# Fitting a nanobody to PqqD

How can one binder satisfy both the exposed edge of a strand, whose backbone offers hydrogen bonds, and a neighbouring helical face rich in nonpolar and aromatic side chains? That is the problem posed by this site on coenzyme PQQ synthesis protein D (PqqD) from Insolitispirillum peregrinum. All structures and binding outcomes here are computed, and none is measured.

Target sequence: MIEETDMISRNQTILSVDVHDETVLFSAKNGMYYNLSATSREIWARLADPIRVGSLYDDLTSFYGGERAVIATDAGAFLLHLQGLGVVEVTRGPVGSE

Starting nanobody: QVQLVESGGSLVQPGGSLRLSCAASGRTSSILRVGWFRQAPGKEREFVAAINLRHDILNYADSAKGRFTLSRDNTKNTVYLQMNSLKPDDTAVYYCAASTNDGGNFTPDSADYWGQGTQVTVSS

Here is the predicted structure of the unmutated complex.
Amino acid sequence: MIEETDMISRNQTILSVDVHDETVLFSAKNGMYYNLSATSREIWARLADPIRVGSLYDDLTSFYGGERAVIATDAGAFLLHLQGLGVVEVTRGPVGSE
Amino acid sequence: QVQLVESGGSLVQPGGSLRLSCAASGRTSSILRVGWFRQAPGKEREFVAAINLRHDILNYADSAKGRFTLSRDNTKNTVYLQMNSLKPDDTAVYYCAASTNDGGNFTPDSADYWGQGTQVTVSS
Repeated sequence: MIEETDMISRNQTILSVDVHDETVLFSAKNGMYYNLSATSREIWARLADPIRVGSLYDDLTSFYGGERAVIATDAGAFLLHLQGLGVVEVTRGPVGSE
Repeated sequence: QVQLVESGGSLVQPGGSLRLSCAASGRTSSILRVGWFRQAPGKEREFVAAINLRHDILNYADSAKGRFTLSRDNTKNTVYLQMNSLKPDDTAVYYCAASTNDGGNFTPDSADYWGQGTQVTVSS
């Protein structure tokens, strides 16, 4: 489970290029390409630099509007998916990462 | 409770094109991923391409990228695999698969539903 106090960042081995309305990720390790669009692309763009998960949810709430709890649930599921693919890394925030 | 029916497999010359279809029916609302695997004789079933319906992510194996394009028609509950620039190495039975889980990469072990397969043969 990803906590709002966690830091999240792109896996540095993932290549990322924008093509029209999509972002294409390549994982040489997995031999896989991932095409992100719409909300998935918007979230990925906000991971260009390491970010605290809670701050990401705040940013998305301001950008899309609506209820933060819903945004956190949906974005959290996406972040878990990206972690499972190995394209992002999740670490504890600056106060206790071991 | 989900049925997947593939169609479109055929014999084609190298460099040719085919379009595979996977029609889903039944209780499809729980499906998070739909995609294609293939199996050549004597080989393990391998991932080709899939769509994550929850996150709108298209996922391609390296061997498929640039030659194969996945698309869907939401009004028909159908996913398509457009295969261009076909090579003899693409010869296989192509299976549609669906999963109610999207934790990690889509693998044969994570698929909950399978179609019966459609044969694609690429020969000179």

Residues are numbered sequentially along each chain, without an antibody numbering scheme. At the start, the binder's Leu58, Tyr60 and Asp62 pair backbone to backbone with the target's Asn35, Tyr33 and Gly31. The binder's His55 and Asp102 lie against the helix carrying the target's His81. Every swap is made in the binder, and each variant is compared with the incumbent, the best design so far.

## CDR2 beside the helices

Problem: What happens when I57R puts a charge into CDR2?

Solution: The variant is far less likely to bind, by the model. The binder's Ile57 nestles against the target's Tyr34, Leu36 and Phe78, whereas with arginine no reliable pose emerges. A long, charged side chain probably cannot be accommodated in this greasy patch.

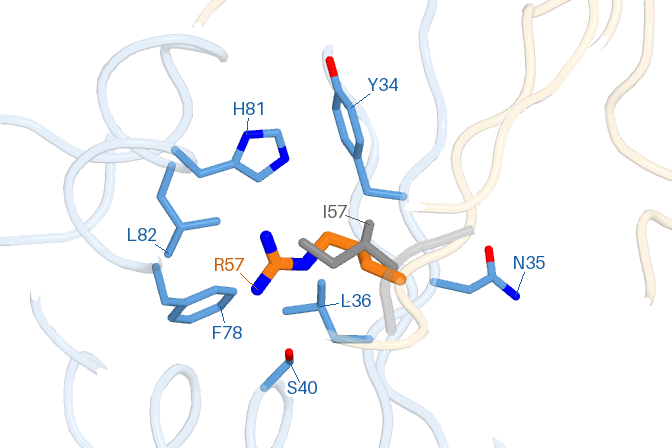
I57R, laid onto the earlier design's pose near target Tyr34, Leu36 and Phe78, with the old side chain gray, the new one orange and target residues blue. Throughout, dashed lines are the polar contacts of just the one model drawn; the discussion ignores those that don't recur across predictions.

Problem: How does H55F, also in CDR2, compare?

Solution: The model makes it more likely to bind, and it becomes the incumbent. Like histidine, phenylalanine rests on the target's Ala77, Phe78 and His81, with a backbone hydrogen bond to Ser40. The partners are unchanged, so the gain presumably comes from a less polar ring on a largely nonpolar surface.

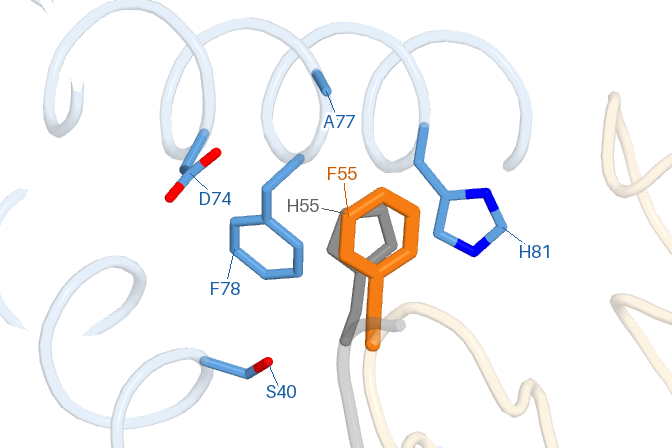
H55F among target Ser40, Ala77, Phe78 and His81.

Problem: What does F55L do at the same position?

Solution: Binding becomes much less likely, by the model. Phenylalanine covers the target's Ala77, Phe78 and His81, but the leucine variant cannot be placed with confidence. Hydrophobicity alone seems insufficient, and a flat ring may be what this surface needs.

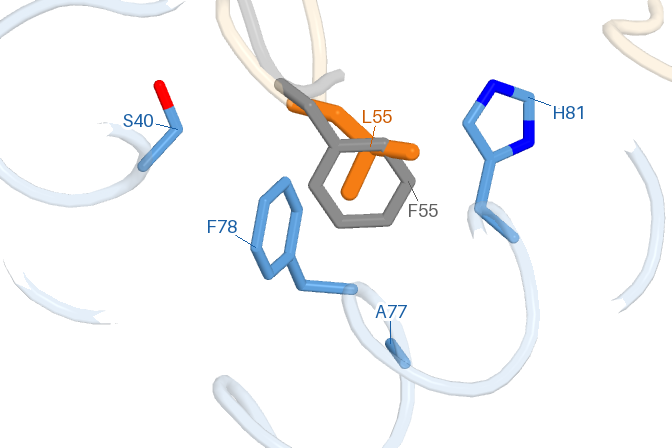
F55L near target Ala77, Phe78 and His81.

Problem: What follows from pairing I57V in CDR2 with G104T in CDR3?

Solution: This variant is more likely to bind, by the model, and both swaps carry forward. Position 57 goes from touching the target's Tyr34 and Leu36 to Leu36 alone, while threonine, like glycine, only grazes Gly84 and Leu85. The binder's Leu58 now leans on target Asn35, and its Asn105 meets target Leu85 through packing and a hydrogen bond to that residue's backbone. This comparison cannot divide the credit between the swaps.

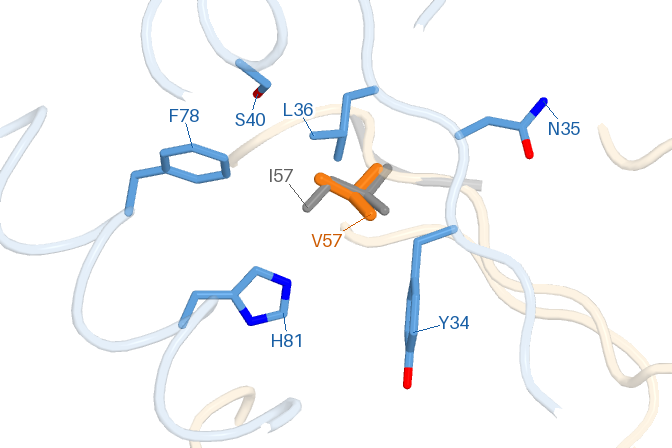
The I57V swap beside target Tyr34, Leu36 and Phe78.

Problem: How does F55I in CDR2 fare together with T104I in CDR3?

Solution: The model finds the pair far less likely to bind. The binder's Phe55 sits on the target helix and its Thr104 skims Gly84 and Leu85, but with both replaced there is no dependable pose. Losing the ring is a plausible cause, given the leucine result, though T104I may contribute.

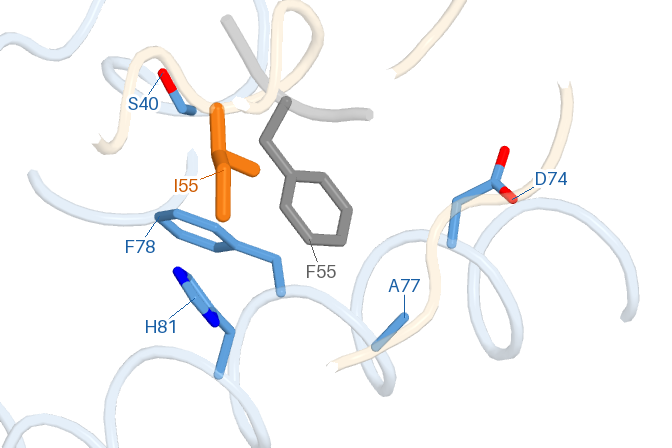
The F55I swap near target Ala77, Phe78 and His81.

## The CDR3 rim and the strand edge

Problem: What is the effect of G103I in CDR3?

Solution: By the model, the chance of binding drops sharply. Glycine brushes the target's Gly84, and isoleucine adds only a glancing touch on Leu80. Although the binder's Asn52 gains packing with target His81, its Asp102 loses it, and hydrogen bonds from binder Lys65 to target Asn35 and binder Asn105 to target Tyr34 disappear. Branching next to the backbone may distort the loop.

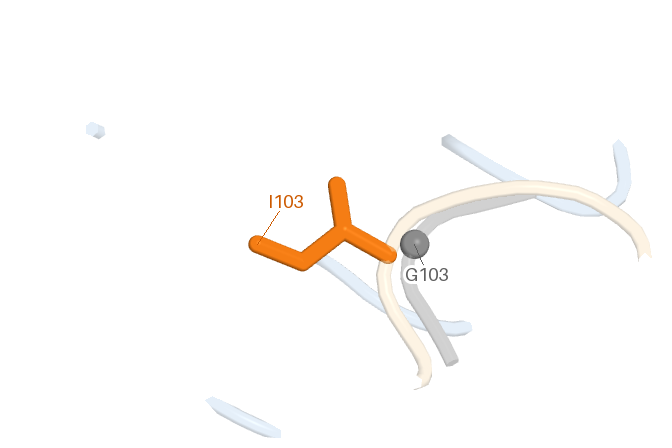
G103I, with no target residue close enough to be drawn.

Problem: Where does L58V in CDR2 leave the design?

Solution: It is much less likely to bind, by the model. Valine keeps the backbone pairing with the target's Asn35 but loses leucine's packing there, and the binder's Asn59 no longer bonds to the backbone of target Tyr33. These modest changes do not readily explain so large a fall.

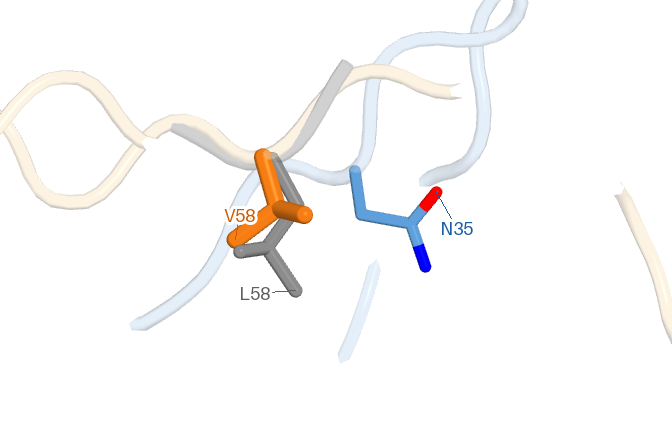
L58V next to target Asn35.

Problem: What happens when V57I restores the original CDR2 residue?

Solution: The model rates binding as far less likely. Isoleucine reaches the target's Tyr34 as well as Leu36, but binder Asn52 loses its hydrogen bond to target His81, and binder Asn105 lets go of target Leu85. This isolates valine's value, at least with Thr104 present. The extra carbon may shift the binder enough to spoil contacts elsewhere.

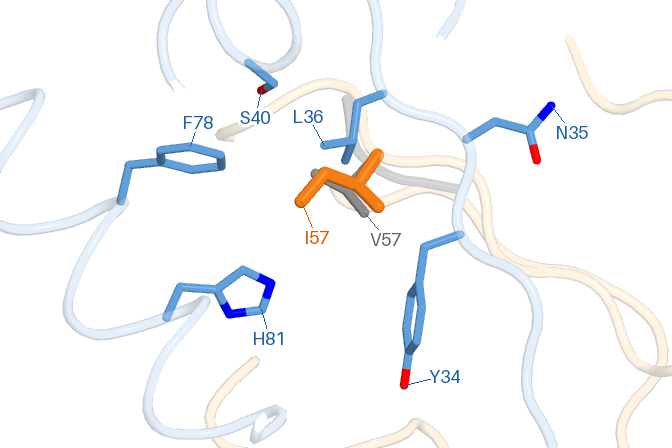
V57I beside target Tyr34, Leu36 and Phe78.

Problem: And if V57I is combined with N105H in CDR3?

Solution: The combination is also far less likely to bind, by the model. Isoleucine extends from the target's Leu36 to Tyr34 and Phe78. Histidine still touches target Leu85 but lacks asparagine's hydrogen bonds to Tyr34 and the Leu85 backbone. Binder Thr104 settles against target Gly84, while target His81 loses its bond to binder Asn52 and its packing with binder Asp102. Since V57I alone is costly, histidine's share is unclear.

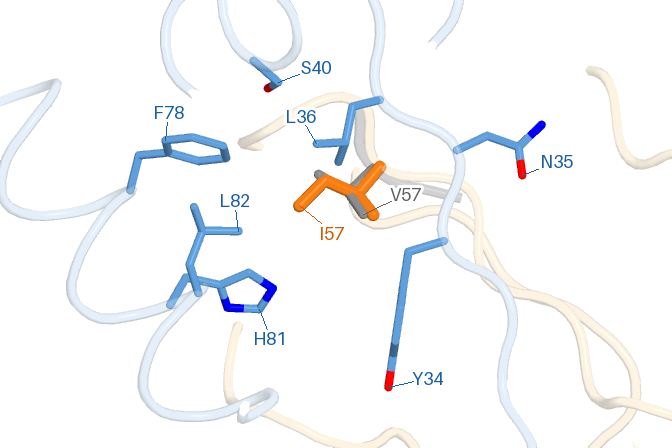
The V57I swap among target Tyr34, Leu36, Phe78 and His81.

Problem: How does the CDR2 strand respond to L58R?

Solution: The variant is less likely to bind, by the model. Arginine retains leucine's backbone pairing and packing with the target's Asn35 and adds a salt bridge to Glu22. Binder Asn52 gains packing with target His81, but binder Asn59 loses its bond to the target's Tyr33 backbone. The salt bridge may be worth little because water competes for exposed charges.

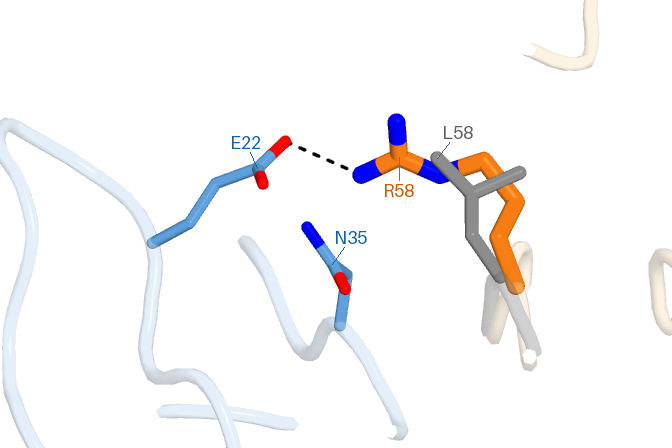
L58R with target Glu22 and Asn35.

Problem: What comes of removing a CDR2 charge with D56N?

Solution: Binding is about as likely as before, by the model, so the incumbent stays. Either side chain merely skirts the target's Asn35 and Ser37, which suggests the charge matters little. Binder Leu58 also loses its packing with target Asn35, at no evident cost.

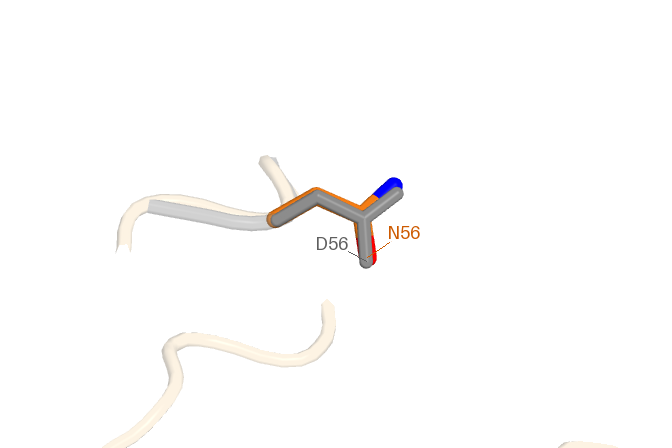
D56N, with no target residue near enough to appear.

Problem: What does N59T do at the end of CDR2?

Solution: It makes binding more likely, by the model, and this variant is the new incumbent. Asparagine bonds to the target's Tyr33 backbone and touches Tyr34. Threonine gives up that bond and lies against both Met32 and Tyr34. Its methyl group probably suits these side chains, and its branched shape favors a strand.

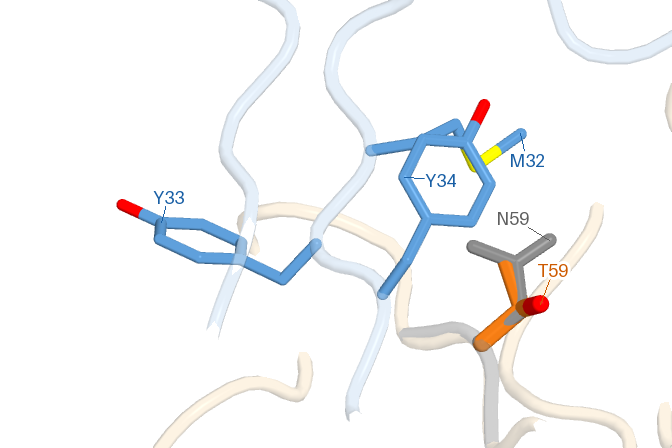
N59T against target Met32, Tyr33 and Tyr34.

## Around the target's His81

Problem: What is the result of D102S in CDR3?

Solution: The model judges it much less likely to bind. Serine keeps the backbone hydrogen bond to the target's His81 but loses aspartate's packing against it. Binder Asn52 also loses its bond to that histidine, and binder Asn105 leaves target Leu85. Aspartate may help organize this whole corner of the interface.

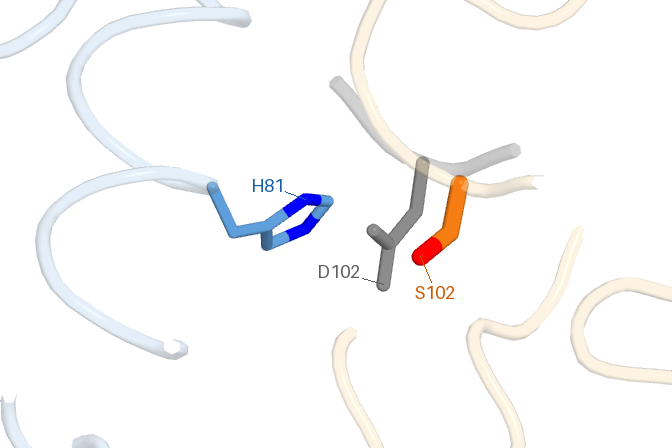
D102S beside target His81.

Problem: How does F55P play out in CDR2?

Solution: Binding is far less likely, by the model. Proline touches the target's Thr39, Ser40 and Phe78, giving up Ala77, His81 and the backbone bond to Ser40. Binder Asp56 takes over that bond, and binder Val57 and Asn52 gain packing with target Phe78 and His81, but binder Asn105 loses target Leu85. Proline's small, saturated ring seems a poor substitute for an aromatic face.

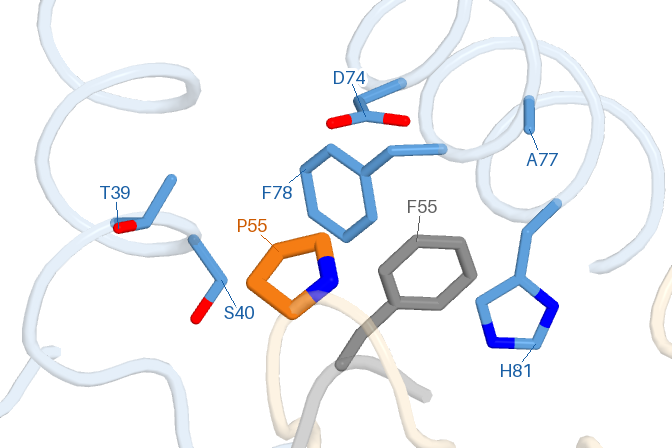
F55P among target Thr39, Ser40, Ala77, Phe78 and His81.

Problem: What changes with G103Y in CDR3?

Solution: By the model, the likelihood of binding is essentially unchanged, and the swap is not kept. Tyrosine lightly touches the target's Leu80 in addition to Gly84, and binder Asn105 loses its bond to the target's Leu85 backbone. Since this large residue is tolerated, isoleucine's problem here is more plausibly shape than size.

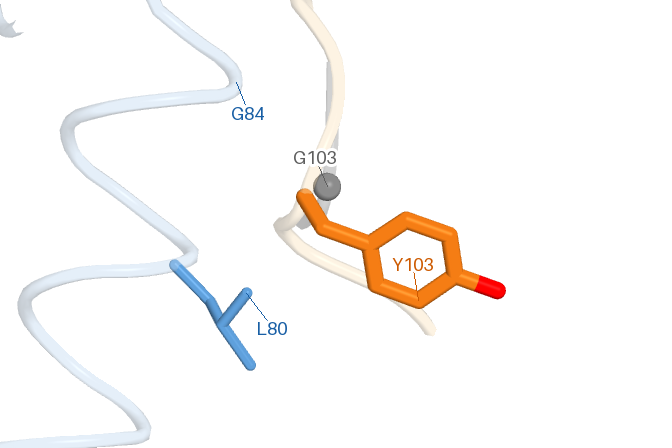
G103Y near target Leu80 and Gly84.

Problem: How does V57Q in CDR2 turn out?

Solution: The model makes this variant less likely to bind. Glutamine trades valine's contact with the target's Leu36 for a hydrogen bond to His81. Binder Asn52 and Asp102 lose their bonds to that histidine, and binder Phe55 loses its bond to target Ser40. New packing, of binder Asn52 with target His81 and binder Tyr60 with target Asn35, apparently cannot compensate.

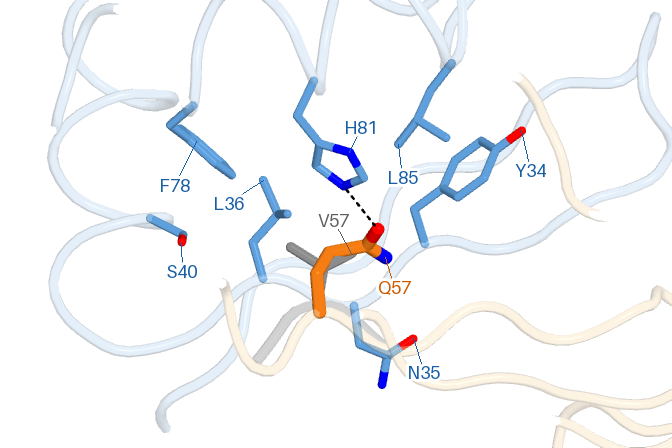
V57Q near target Leu36 and His81.

Problem: What does N105S mean for CDR3?

Solution: The design becomes less likely to bind, by the model. Asparagine links the target's Tyr34 and Leu85, whereas serine makes no lasting contact and is probably too short. Target His81 also loses its bond to binder Asn52 and its packing with binder Asp102.

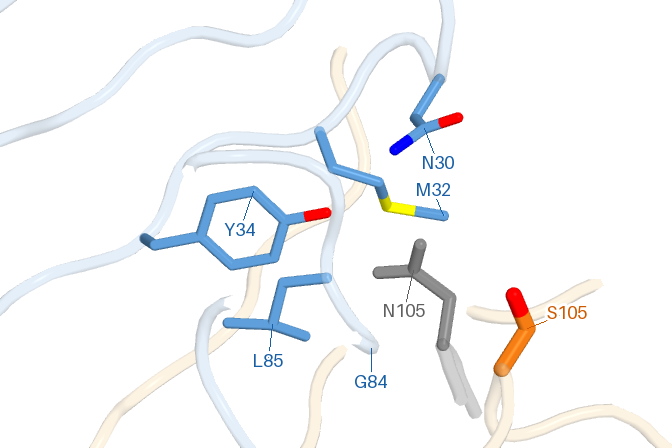
N105S near target Tyr34, Gly84 and Leu85.

Problem: What happens when F55Y and V57S each bring a hydroxyl into CDR2?

Solution: Together they leave the design far less likely to bind, by the model. Tyrosine stays against the target's Phe78 and His81 and bonds to the backbone of Ala77 and Phe78, but loses the Ser40 bond and the Ala77 packing. Serine abandons target Leu36 and only grazes Asn35, and binder Asn52 loses its bond to target His81. Added polarity probably suits this patch poorly, though neither swap is tested alone.

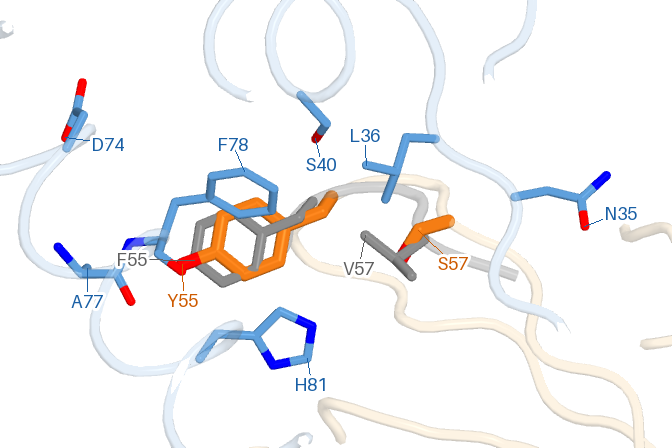
F55Y and V57S near target Leu36, Ala77, Phe78 and His81.

## What PqqD wants from a binder

The best design carries H55F, I57V, N59T and G104T. By the model, it is far more likely to bind than the starting nanobody, and its interface is predicted with confidence.

Final sequence: QVQLVESGGSLVQPGGSLRLSCAASGRTSSILRVGWFRQAPGKEREFVAAINLRFDVLTYADSAKGRFTLSRDNTKNTVYLQMNSLKPDDTAVYYCAASTNDGTNFTPDSADYWGQGTQVTVSS

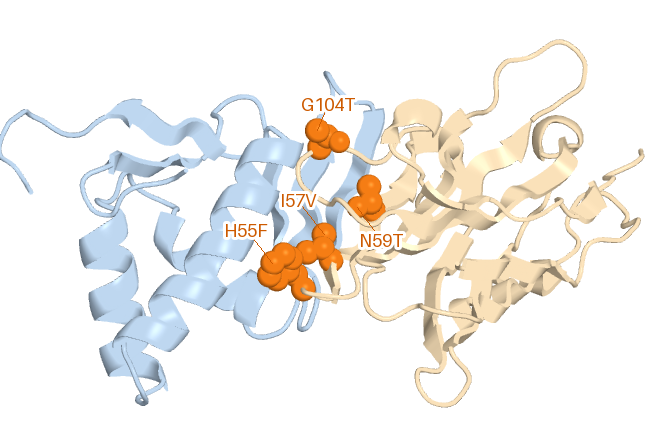
The whole final complex, with the target pale blue, the binder pale orange and side chains that differ from the start as orange spheres.

Along the target's strand, the predictions favor backbone pairing through binder positions 58, 60 and 62, with leucine at 58 and threonine at 59 to meet target Met32 and Tyr34. Framework residues Phe47 and Lys65 accompany them throughout the incumbents, though no swap tests either.

Toward the helices, the predictions favor phenylalanine at binder position 55, over target Ala77, Phe78 and His81, and a compact nonpolar valine at 57, against target Leu36. They also favor keeping binder Asp102 on target His81 and binder Asn105 between target Tyr34 and Leu85. Every variant that loses the bond from binder Asn52 to target His81 fares worse. Binder positions 56, 103 and 104 are peripheral, and Thr104 has no demonstrated benefit of its own.

The predictions argue against nonaromatic residues at 55, larger or polar ones at 57, valine or arginine at 58, isoleucine at 103, and shortening 102 or 105 to serine. A new hydrogen bond or salt bridge is no guarantee of better predicted binding here, especially when it unsettles existing contacts.